# Tuning an antibody against a Haloarcula cupin

The target is a cupin type-2 domain-containing protein from Haloarcula, a genus of salt-loving archaea. The site in question consists largely of loops rich in aspartate and proline, with some neighbouring strand and helix.

The target sequence, which may be one domain of the full protein: MGYHHFAVDDIEPTPDRPSVQRSISDAAGLDNAAVNVYEVAPGDDIPLAYHYHDDQEELFYVLSGTLAVETPEGTYEVDENEVFVVEPDSPQRAHNPESATESVKTIVIGAPAVDDVHPYDPE

The starting binder, an antibody Fv: VH: QVQLLQSGAELVRPGSSVKISCKASGYGSTKARIHWVKQRPGQGLEWIGQILPYNDKTHYNGNFRDKATLTADKSSSTAYMHLSSLTSEDSAVYFCARRNLDSLQLRYWGQGTLVTVSA VL: DIQMTQSPASLSVSVGETVTITCRASENIYKYLIWYQQKQGKSPQLLVYAAKYLADGVPSRFSGSGSGTQYSLKINSLQSEDFGSYYCQHVLRPPPTFGAGTKLEIK

Predicted complex (target, then binder):
Amino acid sequence: MGYHHFAVDDIEPTPDRPSVQRSISDAAGLDNAAVNVYEVAPGDDIPLAYHYHDDQEELFYVLSGTLAVETPEGTYEVDENEVFVVEPDSPQRAHNPESATESVKTIVIGAPAVDDVHPYDPE
Amino acid sequence: QVQLLQSGAELVRPGSSVKISCKASGYGSTKARIHWVKQRPGQGLEWIGQILPYNDKTHYNGNFRDKATLTADKSSSTAYMHLSSLTSEDSAVYFCARRNLDSLQLRYWGQGTLVTVSA
Amino acid sequence: DIQMTQSPASLSVSVGETVTITCRASENIYKYLIWYQQKQGKSPQLLVYAAKYLADGVPSRFSGSGSGTQYSLKINSLQSEDFGSYYCQHVLRPPPTFGAGTKLEIK
Repeated sequence: MGYHHFAVDDIEPTPDRPSVQRSISDAAGLDNAAVNVYEVAPGDDIPLAYHYHDDQEELFYVLSGTLAVETPEGTYEVDENEVFVVEPDSPQRAHNPESATESVKTIVIGAPAVDDVHPYDPE
Repeated sequence: QVQLLQSGAELVRPGSSVKISCKASGYGSTKARIHWVKQRPGQGLEWIGQILPYNDKTHYNGNFRDKATLTADKSSSTAYMHLSSLTSEDSAVYFCARRNLDSLQLRYWGQGTLVTVSA
Repeated sequence: DIQMTQSPASLSVSVGETVTITCRASENIYKYLIWYQQKQGKSPQLLVYAAKYLADGVPSRFSGSGSGTQYSLKINSLQSEDFGSYYCQHVLRPPPTFGAGTKLEIK
């Protein structure tokens, strides 16, 4: 039995990433889901450019700004208080365009929390 | 914090086998792929293969498919590499390594295990 | 398999010089390229990821660049602690192969 309460801003950013990631799941020691808060400056990606997962489902809930998501089927713009959900085997590139005037803040949930990512070659 | 601790050095005879362990601790320790890398004395790094302990899925460098077998024990957060039919070409330091979840770079490395194959 | 051709194999230089190490991939690797530094007797350490981003704690005198099949690691104003071996690795798909390495030695 365990309960965790902390401010996200008190979580140290994960090292060696292009966007700022603060991992709630790491801070709380969770096993079942990767739960991360990202702050993405104009021109930056989350956290890989184009990729897909074998088993992991991903959900992006946008807290502020507008997240761009490229897919082989087209591009989506995900506004504040909207969600974008990615099924396994579905390539996507979530990013903040260089033309943007503000950062994007988003919660990203991946379940199961597993290292099953593959880069995607868009050609 | 993520740490990888490998088993100690091995001195073995040609034709024998050896099993090297890599115990992972910290966030994601049973959820991340464990990669194995060979380095012969004075030479470069050579990727052997990887295992995902979550589902035991493996990928091997073709040069090692008949040499190395990768396994994992989730209950102890330990990955293993079995090397068979040892020759002098197998004398090397062997590293295990892993990534942060959702990254591609090998951020965390074990200390290495020296295997010496001597007649 | 994707082949990584790294050059030079070794380089003898003095502190304060600028060094460039190159890696050529046999096909486009779309900037899925990592650089590692290895001191003698130690494990490799992450230096650059995604071709251009410095790992946390890496001094700004290091820089990575490149695209397609051609990539470079540059060390400006080389310091005594920079001597050692350097390896590139592609991470586009298995097997994620390494370059043969560059040994950087004091002149």

Antibody residues are marked heavy or light, and numbering runs sequentially along each chain instead of following an antibody scheme. All the structures and binding effects here come from a predictive model, with none measured at the bench. Each variant is built on the parent, meaning the best design so far, and compared with it.

## 1. What does light Y32E do in CDR-L1?

The variant is predicted to bind more weakly, so the mutation is dropped. Light Y32 rests against target P119 and hydrogen bonds to the backbone of target Y50, whereas glutamate only grazes target A49. A flexible, charged side chain is probably a poor substitute for a ring against proline.

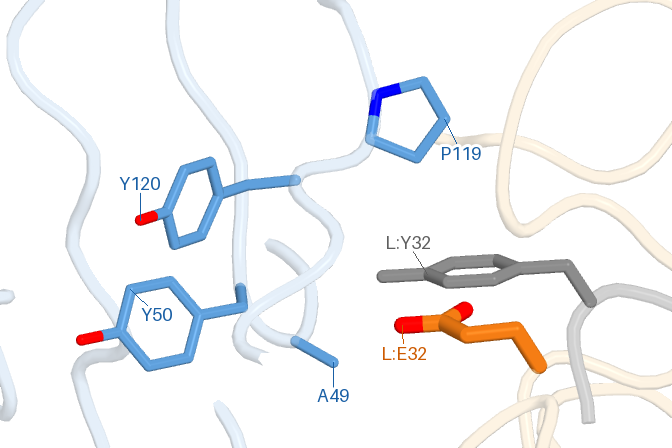
Light Y32E beside target A49, Y50, P119 and Y120, with the old side chain gray, the new one orange and the target's residues blue. The close-ups each come from a single predicted structure, whose polar contacts are dashed; only those that persist from model to model count as bonds in the text.

## 2. How do light Y32F and light D56T fare together?

Predicted binding is about the same, and the parent stays. Phenylalanine gives up the bond to target Y50 but still covers P119. In CDR-L2, threonine removes a negative charge near target D16 and adds hydrogen bonds to it. The effects may cancel, or both may be small.

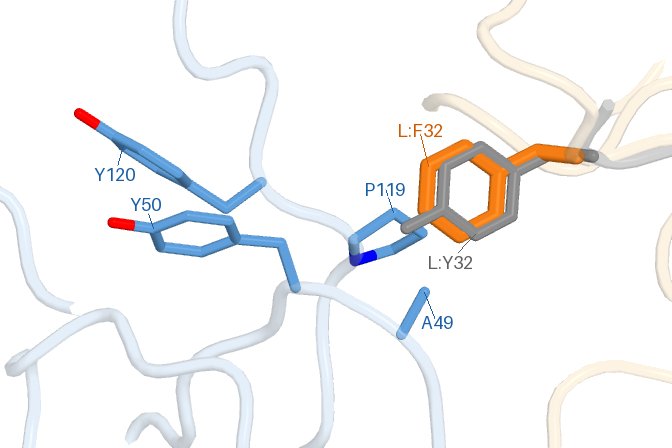
Light Y32F with target A49, Y50, P119 and Y120.

## 3. What happens with heavy L101Y in CDR-H3?

This design is predicted to bind more weakly and is set aside. Leucine lies against target D115. Tyrosine keeps the backbone bond to target R17 but leaves D115 for A34, A113 and V114, and hydrogen bonds to Q56. Further contacts appear elsewhere, although heavy Y27 loses its bond to target S25. The larger ring may shift the antibody's seating at a cost the new contacts cannot repay.

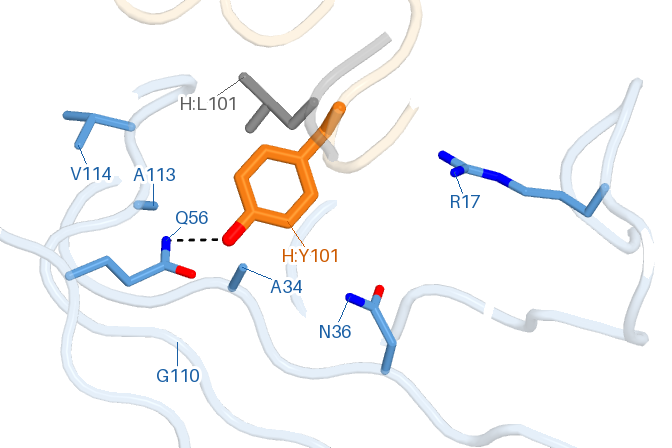
Heavy L101Y among target R17, A34, Q56, A113 and V114.

## 4. Does light Y53W in CDR-L2 change anything?

Binding is expected to stay much the same, so tyrosine remains. Either ring sits against target P18, and the larger tryptophan finds no new partner. Elsewhere, heavy R33 loses a hydrogen bond to the backbone of target V117.

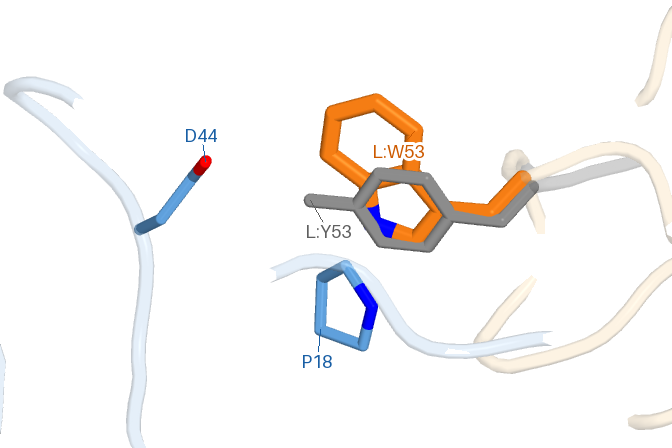
Light Y53W near target P18 and D44.

## 5. What comes of pairing light A55N with light L92A?

The pair is predicted to bind far more weakly, and neither mutation is kept. In the parent, light A55 in CDR-L2 only brushes target D16, as light L92 in CDR-L3 does target P119. The variant cannot be placed reliably on the target, and those faint contacts do not explain so large a loss.

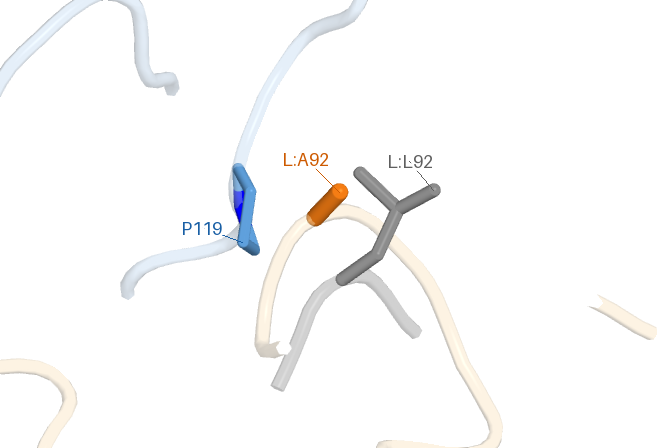
Light L92A beside target P119.

## 6. How does CDR-H3 respond to heavy L104N and heavy R107I?

This variant is also predicted to bind far more weakly and is discarded. Heavy L104 normally nestles against target L48 and P119, while heavy R107 forms a salt bridge with target D16. No trustworthy arrangement emerges for the mutant complex. Losing both a hydrophobic contact and a charge pair is a plausible cause, though their shares cannot be separated.

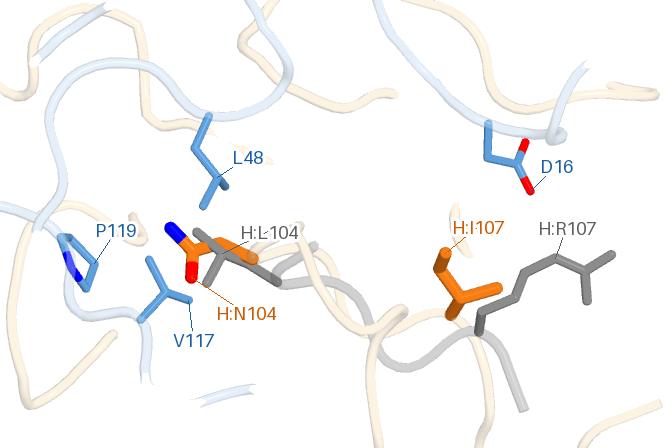
Heavy L104N and R107I with target D16, L48, V117 and P119.

## 7. What is the effect of light Y30L in CDR-L1?

With leucine, the antibody is predicted to bind more tightly, and it becomes the parent. Tyrosine both touches and hydrogen bonds to target D121, while leucine keeps just the packing. Heavy R99 also settles against target D115. The old hydrogen bond is apparently dispensable, but the contacts give no clear reason for the gain.

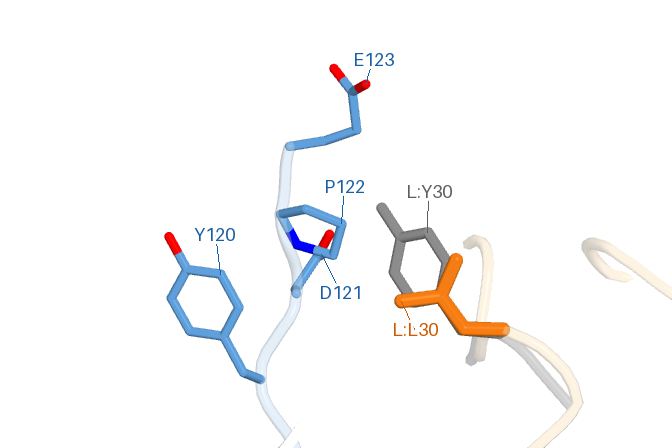
Light Y30L alongside target Y120, D121, P122 and E123.

## 8. What does light D56S do?

Modelled binding hardly moves, and aspartate stays. Serine retains the backbone hydrogen bond to target D16 and removes the like charge beside it, but loses touch with target P15. Heavy R99 also stops packing against target D115. Any electrostatic relief may be offset by these losses.

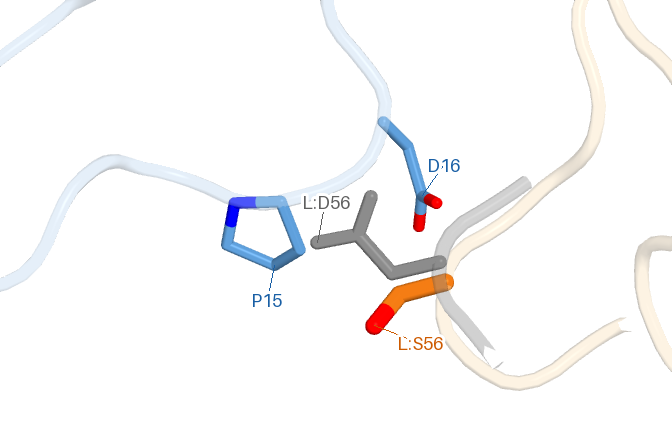
Light D56S next to target P15 and D16.

## 9. How does light L92F compare?

It is predicted to bind about as well as the parent and is not adopted. Where leucine scarcely reaches target P119, phenylalanine presses against both P119 and D121. The extra contact seems to add little here.

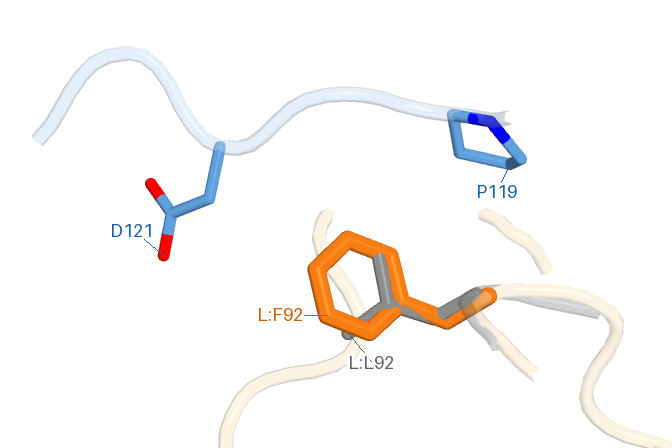
Light L92F with target P119 and D121.

## 10. What about light D56Y?

Again the prediction is essentially unchanged, as is the parent. Tyrosine preserves the contact with target P15 and the backbone bond to target D16, while heavy R99 loses its packing against target D115. The tolerance of light position 56 suggests that it works mainly through its backbone.

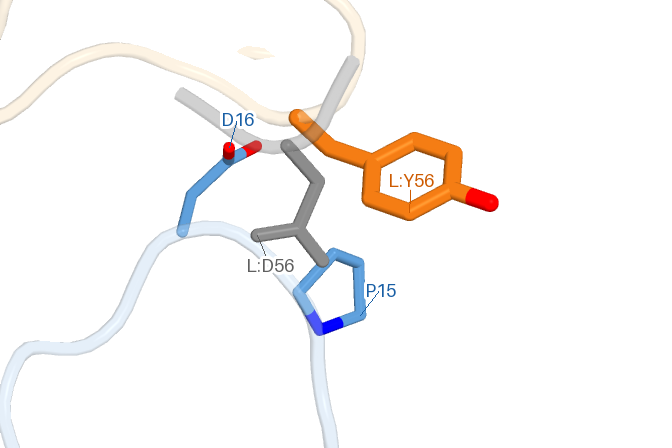
Light D56Y next to target P15 and D16.

## 11. What follows from heavy N100Y plus heavy D102N?

This CDR-H3 variant is predicted to bind more weakly and goes no further. Heavy N100 skims target T14 and P15, and its replacement merely skims R17. Heavy position 102 keeps its backbone bond to target R17. The cost may lie elsewhere, since heavy Y27 loses its hydrogen bond to target S25 and heavy R33 its salt bridge with target D115.

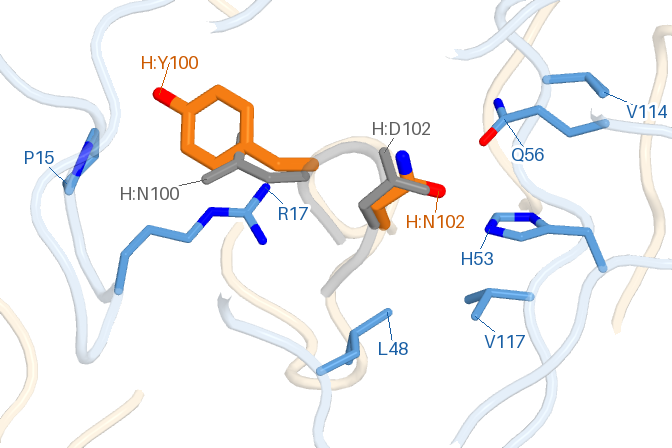
Heavy N100Y and D102N amid target P15, R17, H53, V114 and V117.

## 12. What does the framework mutation light Y49V do?

Valine yields a design predicted to bind more weakly, so tyrosine is retained. Light Y49 spreads across target D16, R17 and P18 and hydrogen bonds to the R17 backbone. Valine hardly reaches even D16. Nearby residues pick up contacts, including light Y53 with target D44, but apparently cannot replace the ring and its hydroxyl.

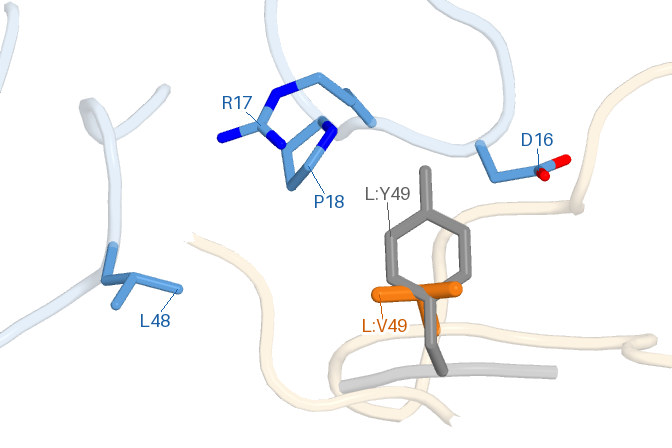
Light Y49V facing target D16, R17, P18 and L48.

## 13. How does heavy N100Y fare with light Y32F?

This combination is predicted to bind more tightly, and both mutations join light Y30L in the parent. Unlike the short asparagine, heavy Y100 now lies against target T14 and D26 and hydrogen bonds to D26. Light F32 holds on to target P119 without the bond to Y50.

The new tyrosine contacts are a tempting explanation, but neither mutation is tested alone. Heavy N100Y sits differently in variant 11, so its value may depend on the mutations around it.

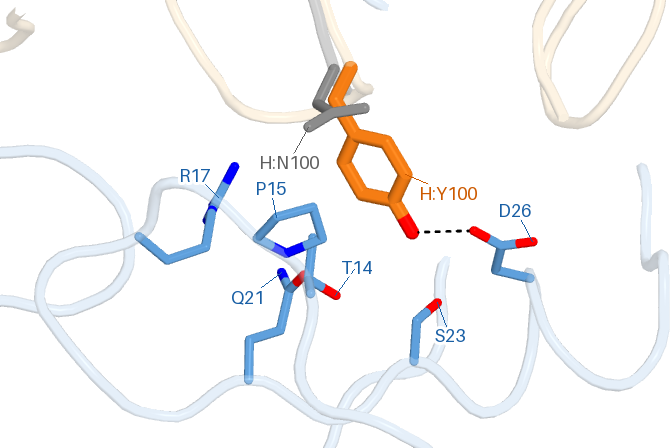
Heavy N100Y with target T14, P15, R17, Q21, S23 and D26.

## 14. What happens with heavy R99S in CDR-H3?

The serine variant is predicted to bind more tightly and takes over as parent. Arginine forms a salt bridge with target D115, which serine only just touches, and heavy R33 also loses contact with target D116. Those losses do not explain a gain. Perhaps, with heavy R33 already paired to target D115, another bulky positive residue costs more than it contributes.

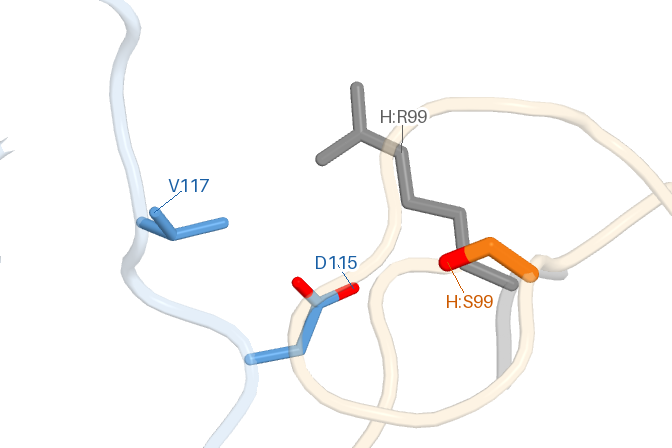
Heavy R99S near target D115 and V117.

## 15. What do heavy K31N and heavy D102N do together?

The resulting antibody is predicted to bind far more weakly, and the parent stands. In CDR-H1, heavy K31 forms a salt bridge with target D31 and hydrogen bonds to its backbone. Asparagine loses these, bonding to the backbone of target A113 instead. Heavy N102 switches from target R17 to H53, heavy Y27 leaves target S25, and heavy R33 loses its backbone bond to target D115. Disruption across CDR-H1 may account for the drop.

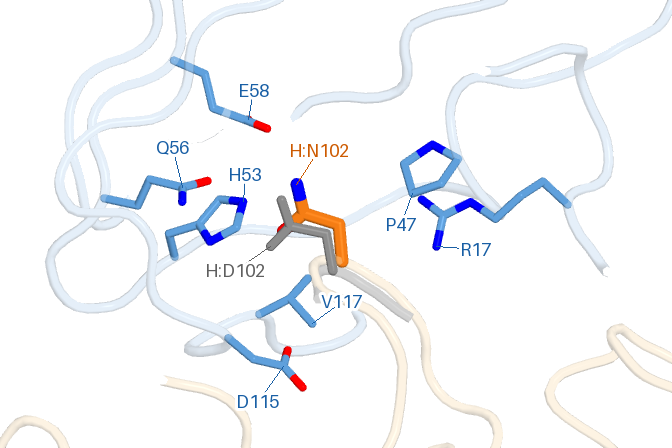
Heavy D102N among target R17, H53, Q56, D115 and V117.

## 16. What is the result of heavy Y100F with heavy L104F?

The double mutant is predicted to bind more weakly and is left behind. Lacking a hydroxyl, heavy F100 touches target T14 and P15 but cannot hydrogen bond to D26. Heavy F104 stays on target P119 while trading L48 for V117 and H118. Either the lost bond or the altered hydrophobic fit could be responsible.

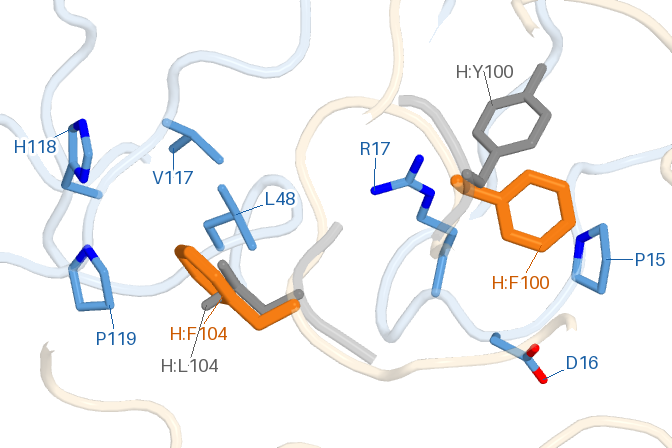
Heavy Y100F and L104F with target P15, L48, V117, H118 and P119.

## 17. What does heavy D102N do alone?

Predicted binding is level with the parent, which is kept. Asparagine exchanges the backbone bond to target R17 for packing against H53, D115 and V117 and hydrogen bonds along V114 to V117. The richer network brings no evident benefit. This result also suggests that the loss in variant 15 stems from heavy K31N or from the combination.

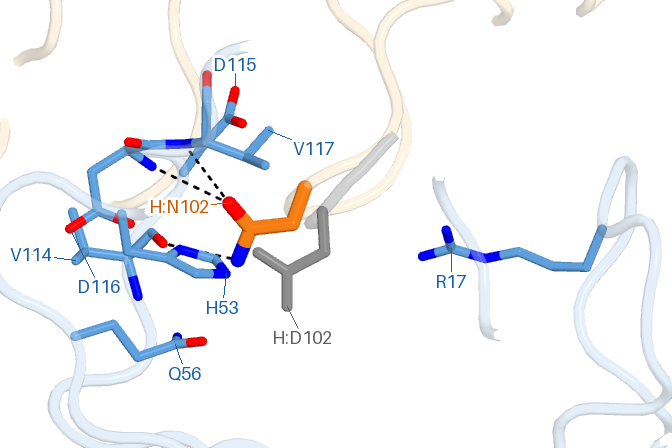
Heavy D102N beside target R17, H53, V114, D115, D116 and V117.

## The final design

The best design is variant 14, carrying light Y30L, light Y32F, heavy R99S and heavy N100Y. It is predicted to bind far more tightly than the starting antibody, and its interface is modelled with confidence.

Its sequence: VH: QVQLLQSGAELVRPGSSVKISCKASGYGSTKARIHWVKQRPGQGLEWIGQILPYNDKTHYNGNFRDKATLTADKSSSTAYMHLSSLTSEDSAVYFCARSYLDSLQLRYWGQGTLVTVSA VL: DIQMTQSPASLSVSVGETVTITCRASENILKFLIWYQQKQGKSPQLLVYAAKYLADGVPSRFSGSGSGTQYSLKINSLQSEDFGSYYCQHVLRPPPTFGAGTKLEIK

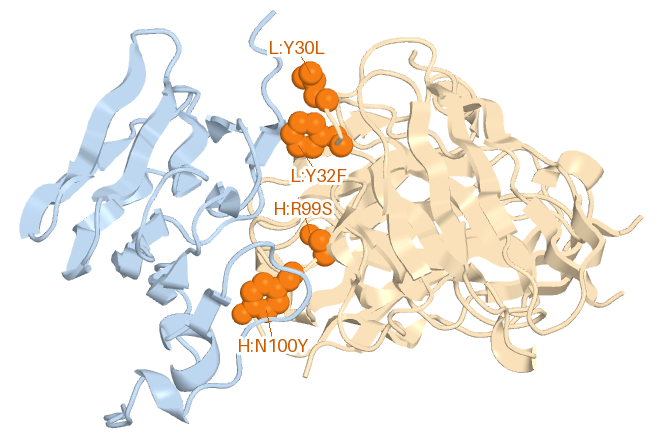
The whole final complex, with the target pale blue, the binder pale orange and side chains that differ from the start as orange spheres.

## What this target wants from a binder

The predictions favor well-placed positive charges opposite the target's aspartates: heavy K31 at target D31, heavy R33 at D115, heavy K57 at D54 and heavy R107 at D16. None is mutated alone, so this rests largely on the modelled contacts. Charge is not welcome everywhere, as a small serine is preferred to arginine at heavy 99.

They also favor rings against the target's prolines, with tyrosine at light 49 spanning target D16 to P18 and an aromatic at light 32 covering target P119. Leucine suits light 30, heavy 101 and probably heavy 104. In the company of light F32, tyrosine at heavy 100 is favored, its hydroxyl reaching target D26.

The changes to avoid are an acid at light 32, a short side chain like valine at light 49, tyrosine at heavy 101, and combinations that strip away heavy K31 or heavy L104 and R107. Light A55N with L92A is also strongly disfavored, for unclear reasons. Light 53, 56 and 92 and heavy 102 tolerate the single substitutions tried, but even where these add contacts, they bring no predicted gain in binding.